# Changing a nanobody against a GIY-YIG domain-containing protein

The target is a GIY-YIG domain-containing protein from Ermolyevavirinae.

Target sequence: MKLTHIIEQADKHGDFYLYYRKHTGKGTTYLVGTTDFDNKYIQAKHASGKAGVRANLSLESAQAEAASENGILVFSWTNDKFRLIHAQDVRRMSPLAAELRNGRNR

Starting nanobody, numbered sequentially along the chain: EVQLVESGGGLVQPGGSLRLSCAASGFTLEYYGISWVRQAPGKGLEWIGRIWPTGSTDYNPSLKSLVTISRDNSKNTLYLQMNSLRAEDTATYYCARGRSYRARGLKIWGQGTTVTVSS

Modelled complex:
């Protein structure tokens, strides 16, 4: 998918399923994540320095670095840390609310 | 440093047209939803519209026929085209974005550019 489309969908969904290809393996996997970093839990995880983005690197700068690599920086609820997902590996996204409404458990 | 700087305001006659610019620095404009917002003297903020990363646009329905939002990614610049201007369009015009990739919760604002519609 194009990075601009991924970023726009992430914003529109809020919390989302992100389906992506693992670059070290076969097949498709997923995470549950967000790009709404104003969340107090996420801010505390960033401040800890142990969630995949150093505490002294602003999240704005971390997002810019991810974009320079054609990637999106997300906070993964699944992994309890920040993740960089390259746009070429993204297969699809869906809103978390829609998945829960449909009775799917992912 | 993340900044937005509006320009292109000034005095214009009723029925006239004007294009405002919003120059972005410190970030790549294309990856953020950016809004235009205005404030008439003594009034509250009025949302005009937004451009999404894909280039798609949303508009305030009451203004949709009068405004067009566009973007030049090579110049990292957003535009607001306004047509058929009236006295009630006199306002300070701002561009604004959210703190992260989120377009909601406008946190980063330009200083504004003032448009005066008067004969």
């Amino acid at each position: 998918m194009k990075l601009t489309h991924i970023i726009e969908q992430a914003d529109k969904h809020g919390d989302f399923y992100l389906y992506y290809r693992k670059h070290t393996g076969k097949g498709t996997t997923y995470l549950v994540g967000t790009t709404d970093f104003d969340n107090k839990y996420i801010q505390a995880k960033h401040a800890s320095g142990k969630a995949g983005v150093r505490a002294n690197l602003s999240l704005e700068s971390a997002q810019a670095e991810a974009a320079s690599e054609n990637g999106i920086l997300v906070f993964s609820w699944t992994n309890d840390k920040f993740r960089l997902i390259h746009a070429q590996d993204v297969r699809r996204m869906s809103p978390l609310a829609a998945e829960l409404r449909n009775g799917r458990n992912r | 440093e993340v900044q937005l700087v509006e320009s292109g305001g000034g005095l214009v006659q009723p029925g006239g047209s004007l294009r405002l610019s919003c120059a972005a620095s410190g970030f790549t404009l294309e990856y953020y939803g950016i809004s235009w917002v205005r404030q008439a003297p003594g009034k509250g903020l009025e949302w005009i519209g937004r451009i999404w990363p894909t280039g798609s646009t949303d508009y305030n329905p009451s203004l949709k026929s009068l405004v067009t939002i566009s973007r030049d990614n090579s110049k990292n610049t957003l535009y607001l085209q306004m047509n058929s201007l009236r006295a009630e369009d006199t306002a300070t015009y701002y561009c604004a974005r959210g703190r992260s990739y989120r377009a909601r919760g406008l946190k980063i604002w330009g200083q504004g550019t003032t448009v005066t519609v008067s004969s």

Every structure and binding outcome here is computed rather than measured.

## Histidine in place of Arg102, serine in place of Ala103

How do these changes in the binder's CDR3 loop affect the thermodynamic favourability of binding?

Result: It is predicted to go up, and this mutant becomes the running best.

Arg102 forms a salt bridge with target Asp11, whereas His102 hydrogen-bonds to target Asp36. Ser103 keeps alanine's backbone hydrogen bond to Asp11 and adds one through its hydroxyl. The new bonds may outweigh the lost bridge, but neither change can be credited alone.

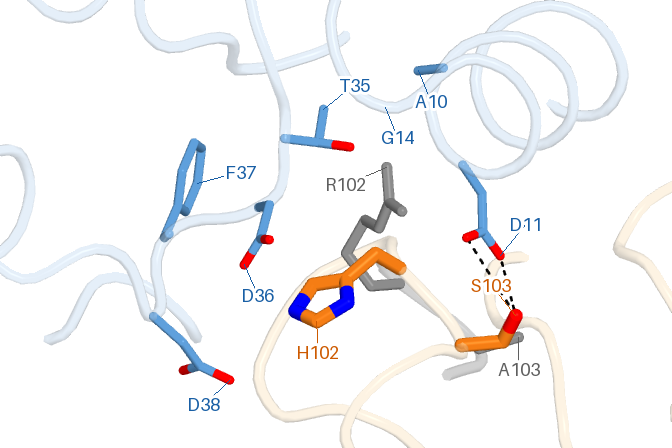
Histidine in place of Arg102 and serine in place of Ala103 near target Asp11 and Asp36, with old side chains gray, new ones orange and target residues blue. Here and below, any dashes link polar atoms that lie close in one sampled model; the text goes by what most predictions agree on, which may be fewer bonds.

## Serine in place of Thr54

Does serine in place of Thr54, in CDR2, improve binding to the target?

Result: Yes, by prediction, and the change is carried forward.

Serine keeps threonine's backbone and side-chain hydrogen bonds to target Glu8 but gives up its packing against target His5 and Glu8. The methyl group seems dispensable, though the contacts do not explain why removing it helps.

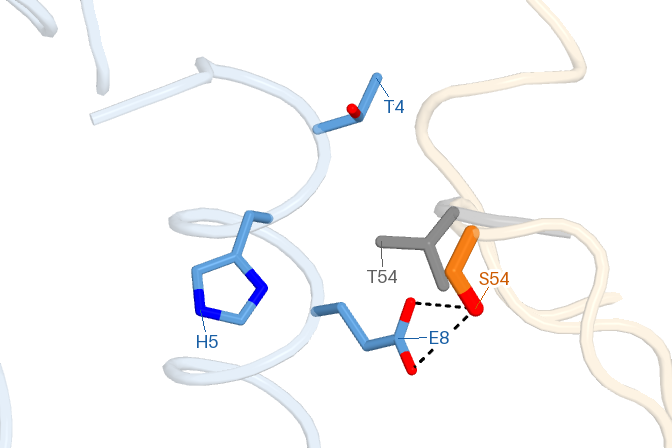
Serine in place of Thr54, beside target Thr4, His5 and Glu8.

## Leucine in place of His102

Is this CDR3 mutant better, worse or the same as the running best?

Result: Far worse in predicted binding, so His102 stays.

Histidine rests against target Asp36 and hydrogen-bonds to it. With leucine, the binder cannot be placed reliably. A hydrocarbon side chain offers no hydrogen bond and is probably a poor neighbour for that carboxylate.

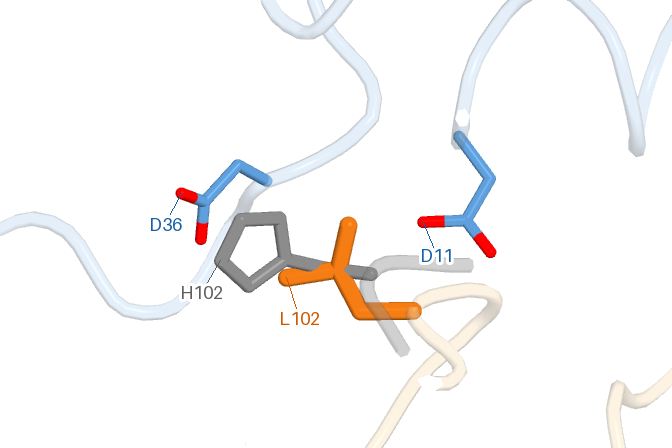
Leucine in place of His102, with target Asp11 and Asp36.

## Arginine in place of Phe27, aspartate in place of Glu30, tyrosine in place of Arg99

Do these CDR1 and CDR3 changes damage the interface?

Result: Yes, predicted binding suffers badly, and none is kept.

In the running best, Phe27 grazes target Glu60, Glu30 lies against target Thr4, and Arg99 forms a salt bridge with target Asp38. The mutant yields no dependable complex. Losing the bridge, shortening residue 30 or disturbing CDR1's shape could each contribute.

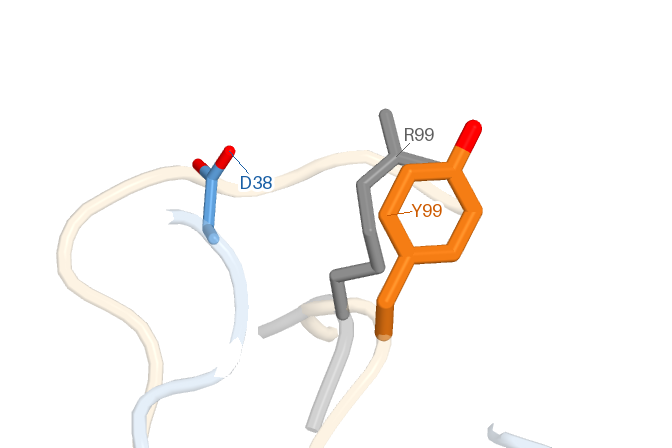
Tyrosine in place of Arg99, with target Asp38.

## Lysine in place of His102

Does the binder gain or lose affinity with lysine in place of His102?

Result: It loses a great deal of predicted affinity, and the running best stands.

Lysine trades histidine's hydrogen bond for salt bridges with target Asp36 and Asp38, and binder Arg99 gains packing against Asp38. However, binder Ser100 loses its hydrogen bond to the backbone of target Thr35. The loop's precise fit may matter more than extra charge pairs.

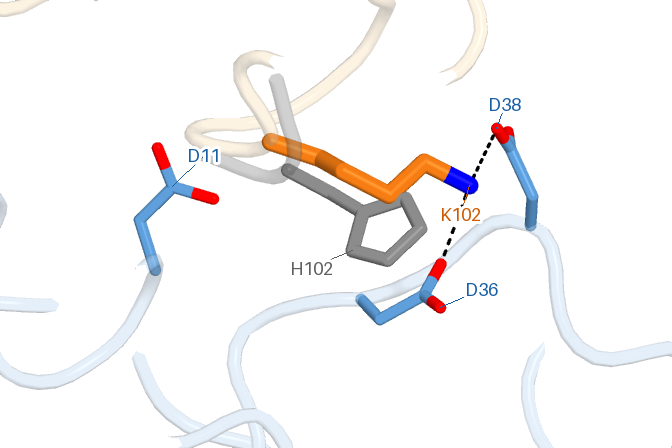
Lysine in place of His102, with target Asp11, Asp36 and Asp38.

## Phenylalanine in place of Tyr31, arginine in place of Ser100, serine in place of Arg104

Is binding diminished in this CDR1 and CDR3 mutant?

Result: Yes, it is predicted to fall sharply, and the changes are dropped.

Tyr31 covers target Leu3, Thr4, Ile7 and Ala67. Ser100 and Arg104 hydrogen-bond to the target backbone at Thr35 and Asp11, respectively. The mutant's position is uncertain, and this comparison cannot separate the three effects.

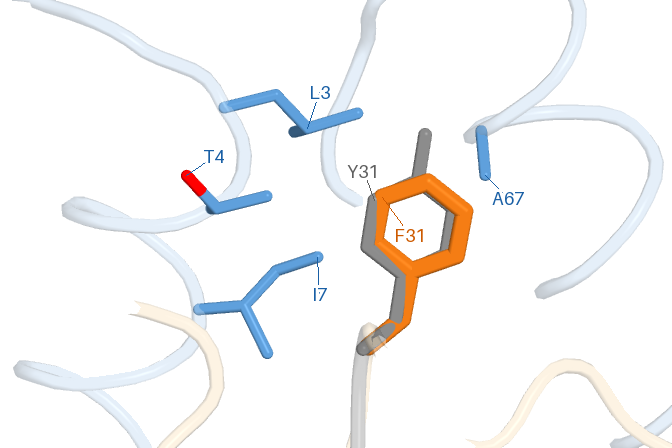
Phenylalanine in place of Tyr31, with target Leu3, Thr4, Ile7 and Ala67.

## Arginine in place of Ser100

What does arginine in place of Ser100, by itself, do to the favourability of binding?

Result: The computed favourability goes down steeply, so Ser100 remains.

Serine bonds to the backbone of target Thr35 while tucked against target Phe37. Arginine gives no trustworthy arrangement, probably because it is too long for this spot. This change could suffice to explain the previous loss, though that does not show its companions to be harmless.

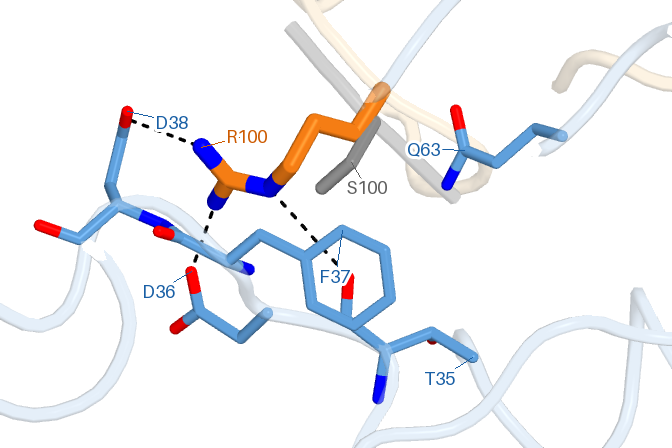
Arginine in place of Ser100, with target Thr35, Asp36, Phe37, Asp38 and Gln63.

## Arginine in place of Tyr32, arginine in place of Gly33, lysine in place of Arg104

Do these CDR1 and CDR3 changes improve binding?

Result: Yes, modelled binding improves, and all three enter the running best.

Tyr32's hydrogen bond to target Glu60 becomes a salt bridge from Arg32, which also hydrogen-bonds to target Gln63. Gly33 scarcely reaches target Asp11, but Arg33 forms a salt bridge with it. Lys104 exchanges arginine's bond to the Asp11 backbone for a salt bridge with target Asp36.

Nearby, binder Ser103 loses its bonds to Asp11, while His102 gains hydrogen bonds with target Asp11 and Thr35 and contact with Gly14. Pairing positive side chains with separate acidic residues plausibly explains the joint gain.

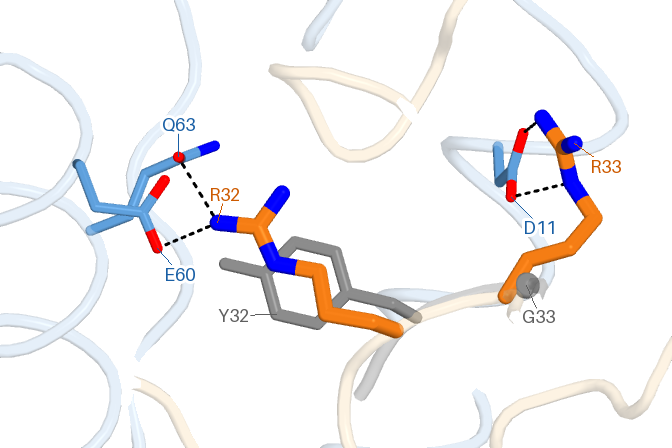
Arginines in place of Tyr32 and Gly33, with target Asp11, Glu60 and Gln63.

## Tyrosine in place of Arg32

With tyrosine back at this CDR1 position, is the mutant better, worse or the same?

Result: Much worse by prediction, so Arg32 is retained.

Tyrosine only brushes target Glu60, losing the salt bridge and the bond to target Gln63. Binder Val2 also leaves Glu60, and Ser100 leaves target Thr35 and Phe37, although Ser103 gains a bond to target Asp38. This reversal isolates Arg32 as important in the running best, perhaps because it helps seat neighbouring loops.

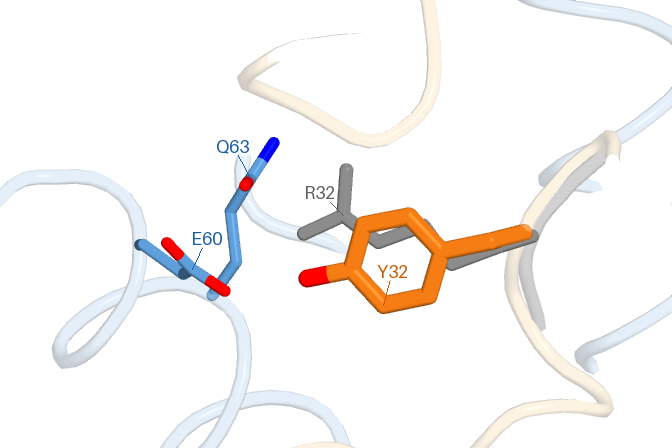
Tyrosine in place of Arg32, with target Glu60 and Gln63.

## Aspartate in place of Ser54

Would you expect this CDR2 change to damage the interface?

Result: Yes, modelled binding suffers greatly, and serine stays.

Ser54 hydrogen-bonds to target Glu8 through both backbone and side chain. The mutant has no convincing placement. Unlike serine or threonine, aspartate lacks a hydroxyl donor, and its negative charge probably repels Glu8.

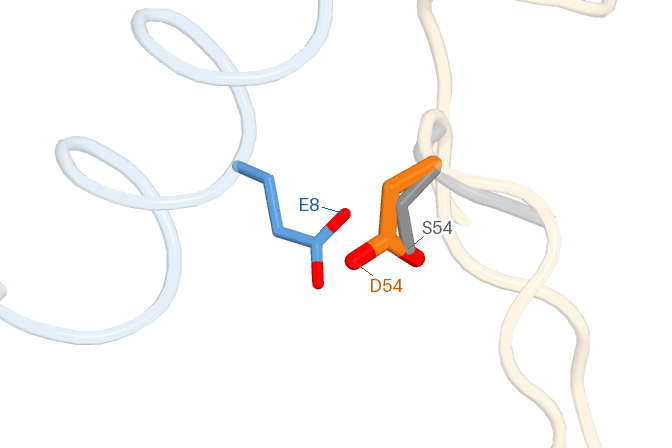
Aspartate in place of Ser54 near target Glu8, with the mutant laid onto the earlier design's pose.

## Glycine in place of Tyr31

Does this CDR1 mutant gain or lose affinity?

Result: It is expected to lose heavily, and it is set aside.

Tyrosine's ring spans the largely nonpolar patch of target Leu3, Thr4, Ile7 and Ala67. With glycine, no reliable complex emerges. Removing the side chain presumably leaves the patch uncovered and may also loosen the loop.

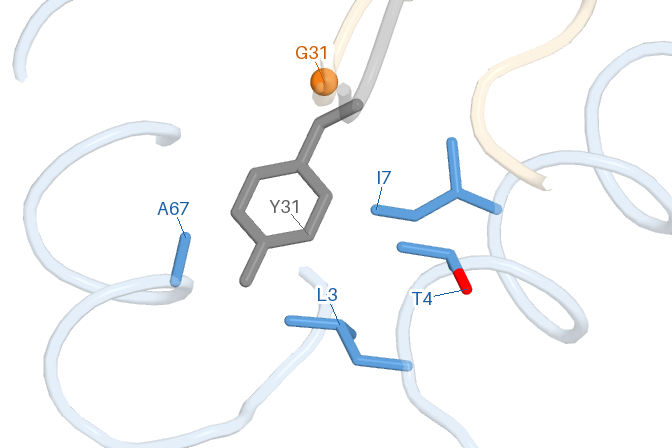
Glycine in place of Tyr31, with target Leu3, Thr4, Ile7 and Ala67.

## Arginine in place of Trp52, glycine in place of Tyr101, serine in place of His102

Is binding diminished by these CDR2 and CDR3 changes?

Result: Yes, greatly in the prediction, so the running best holds.

Trp52 lies against target Glu8, Asp11 and Lys12, and Tyr101 against target Ile7, Thr35, Gln63 and Ile72. His102 links target Asp11 with Thr35 and Asp36. The mutant sits differently, and none of its new residues keeps a consistent contact. Losing three rings probably removes too much fitted surface.

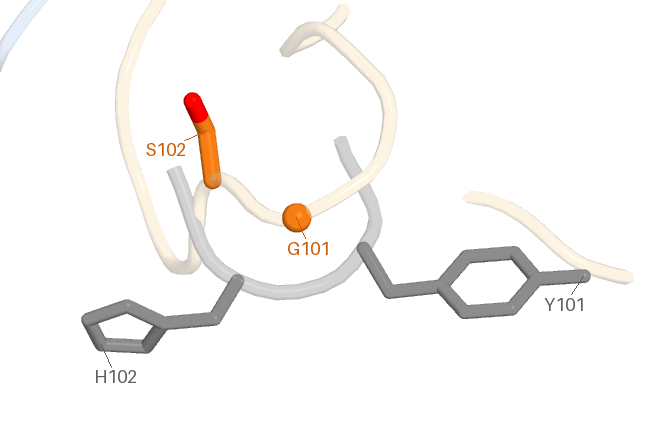
Glycine in place of Tyr101 and serine in place of His102, with the old binder laid onto the new pose and no target residue near enough to draw.

## Serine in place of Glu30, tyrosine in place of Trp52, serine in place of Tyr101

How does the favourability of binding respond to these changes, one in each CDR?

Result: It is computed to drop a long way, and none is adopted.

The changes affect Glu30's contact with target Thr4, Trp52's with the target helix around Glu8, and Tyr101's with target Ile7 and Ile72. The mutant cannot be positioned with confidence. Every replacement is smaller, so lost packing is a plausible shared cause.

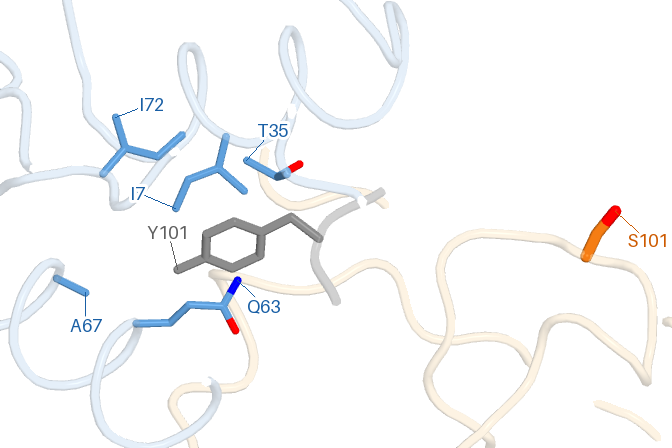
Serine in place of Tyr101 near target Ile7, Thr35, Gln63 and Ile72, with the mutant overlaid on the earlier pose.

## Glutamate in place of Arg97, lysine in place of His102

Does this pair of CDR3 changes improve binding?

Result: No, it makes predicted binding far worse and is discarded.

Arg97 forms a salt bridge with target Glu60, which glutamate would likely repel. Lysine removes the histidine that engages target Asp11, Gly14, Thr35 and Asp36, a change already unfavourable in an earlier background. No dependable structure emerges, and either change could be responsible.

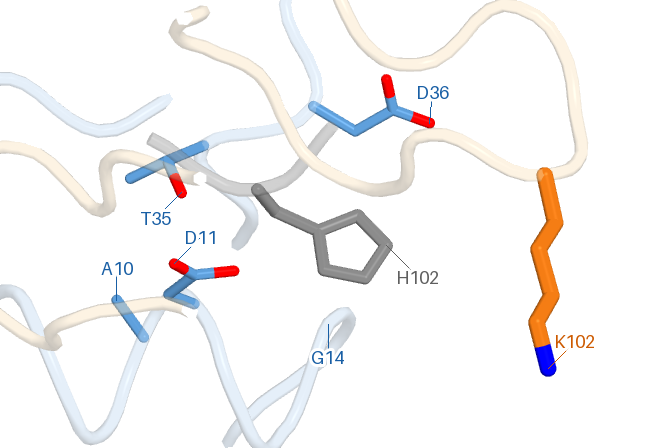
Lysine in place of His102 near target Asp11, Gly14, Thr35 and Asp36, with the mutant overlaid on the earlier pose.

## Histidines in place of Ser100 and Tyr101

Is this CDR3 mutant better than the running best, worse, or the same?

Result: Far worse as modelled, so both original residues stay.

His100 still touches target Phe37 but bonds to target Asp38 instead of the Thr35 backbone. His101 retains tyrosine's contacts with target Ile7 and Thr35 while losing Gln63 and Ile72. Binder His102 also loses its backbone bond to Thr35. The new bond apparently cannot repay these losses.

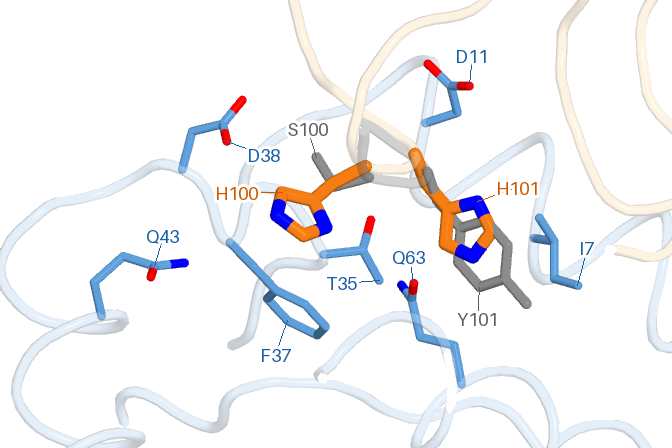
Histidines in place of Ser100 and Tyr101, with target Ile7, Thr35, Phe37, Asp38 and Gln63.

## Tyrosine in place of Arg32, aspartate in place of Ser100, lysine in place of His102

Can you tell whether these CDR1 and CDR3 changes damage the interface?

Result: Yes, binding is expected to suffer severely, and the running best is unchanged.

Tyr32 bonds to target Gln63 but lacks arginine's bridge to Glu60. Asp100 and Lys102 hold no lasting contacts where their predecessors engage the target loop around Thr35. The binder shifts: Phe27 meets target Glu60 and Arg99 pairs with target Asp11, but Tyr31, Trp52 and Tyr101 each lose some packing. Disrupting the polar contacts may therefore unseat the aromatic ones.

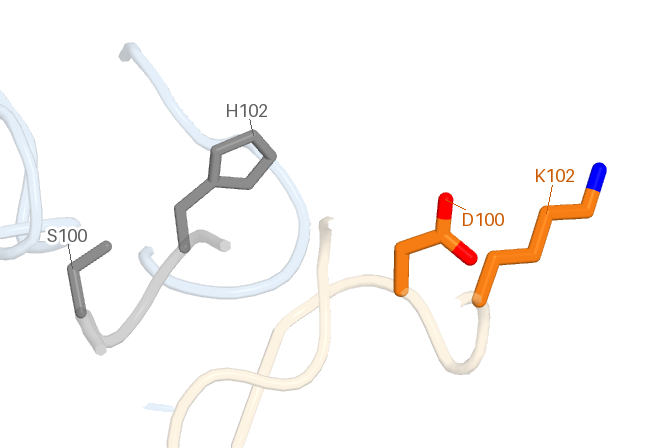
Aspartate in place of Ser100 and lysine in place of His102, with the old binder laid onto the new pose and no target residue near enough to draw.

## Isoleucine in place of Gly26, tyrosine in place of Trp52, aspartate in place of Ser54

Does this CDR1 and CDR2 mutant gain or lose affinity?

Result: It loses much of its predicted affinity and is not kept.

Gly26 only skims target Glu60, while Trp52 and Ser54 both engage target Glu8. The mutant's placement is unresolved. Asp54, already unfavourable alone, could account for the loss, so the other changes cannot be judged.

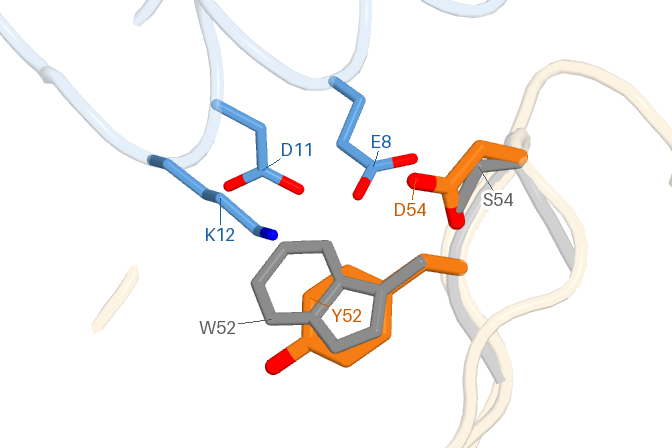
Tyrosine in place of Trp52 and aspartate in place of Ser54 near target Glu8, Asp11 and Lys12, with the mutant overlaid on the earlier pose.

## The overall best design

The best design carries arginines in place of Tyr32 and Gly33, serines in place of Thr54 and Ala103, histidine in place of Arg102, and lysine in place of Arg104. Its predicted binding is far better than the starting nanobody's, and its interface is modelled with confidence.

Final sequence: EVQLVESGGGLVQPGGSLRLSCAASGFTLEYRRISWVRQAPGKGLEWIGRIWPSGSTDYNPSLKSLVTISRDNSKNTLYLQMNSLRAEDTATYYCARGRSYHSKGLKIWGQGTTVTVSS

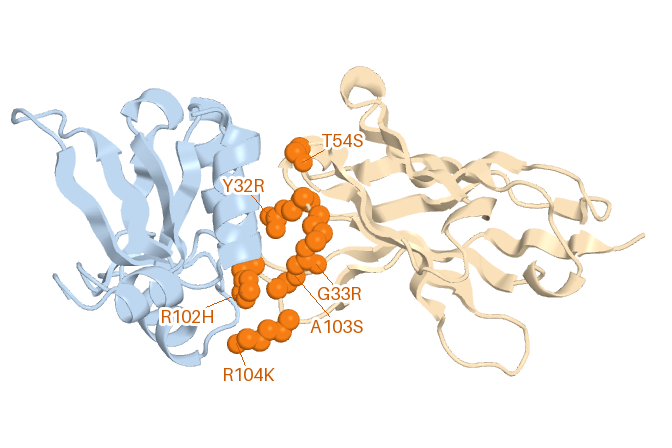
The whole final complex, with the target pale blue, the binder pale orange and side chains that differ from the start as orange spheres.

## What does this target want from a binder?

The predictions favour positive charges in particular places: binder Arg32 and Arg97 at target Glu60, Arg33 at target Asp11, and Lys104 at target Asp36. Of these, only Arg32 is tested by itself.

They also favour large aromatic side chains, with binder Tyr31 and Tyr101 covering the surface around target Ile7, and Trp52 lying along target Glu8, Asp11 and Lys12. The evidence is most direct for Tyr31, since the other two change only in combinations.

At the polar contacts, the predicted preferences are serine at binder position 54 for target Glu8, serine at 100 for the target Thr35 backbone, and histidine at 102 between target Asp11 and Asp36.

The predictions argue against an acidic residue at binder position 54, stripping away the aromatic rings, bulk at 100, and leucine or lysine at 102. Even on this acidic surface, added positive charge appears to help only where the side chain fits.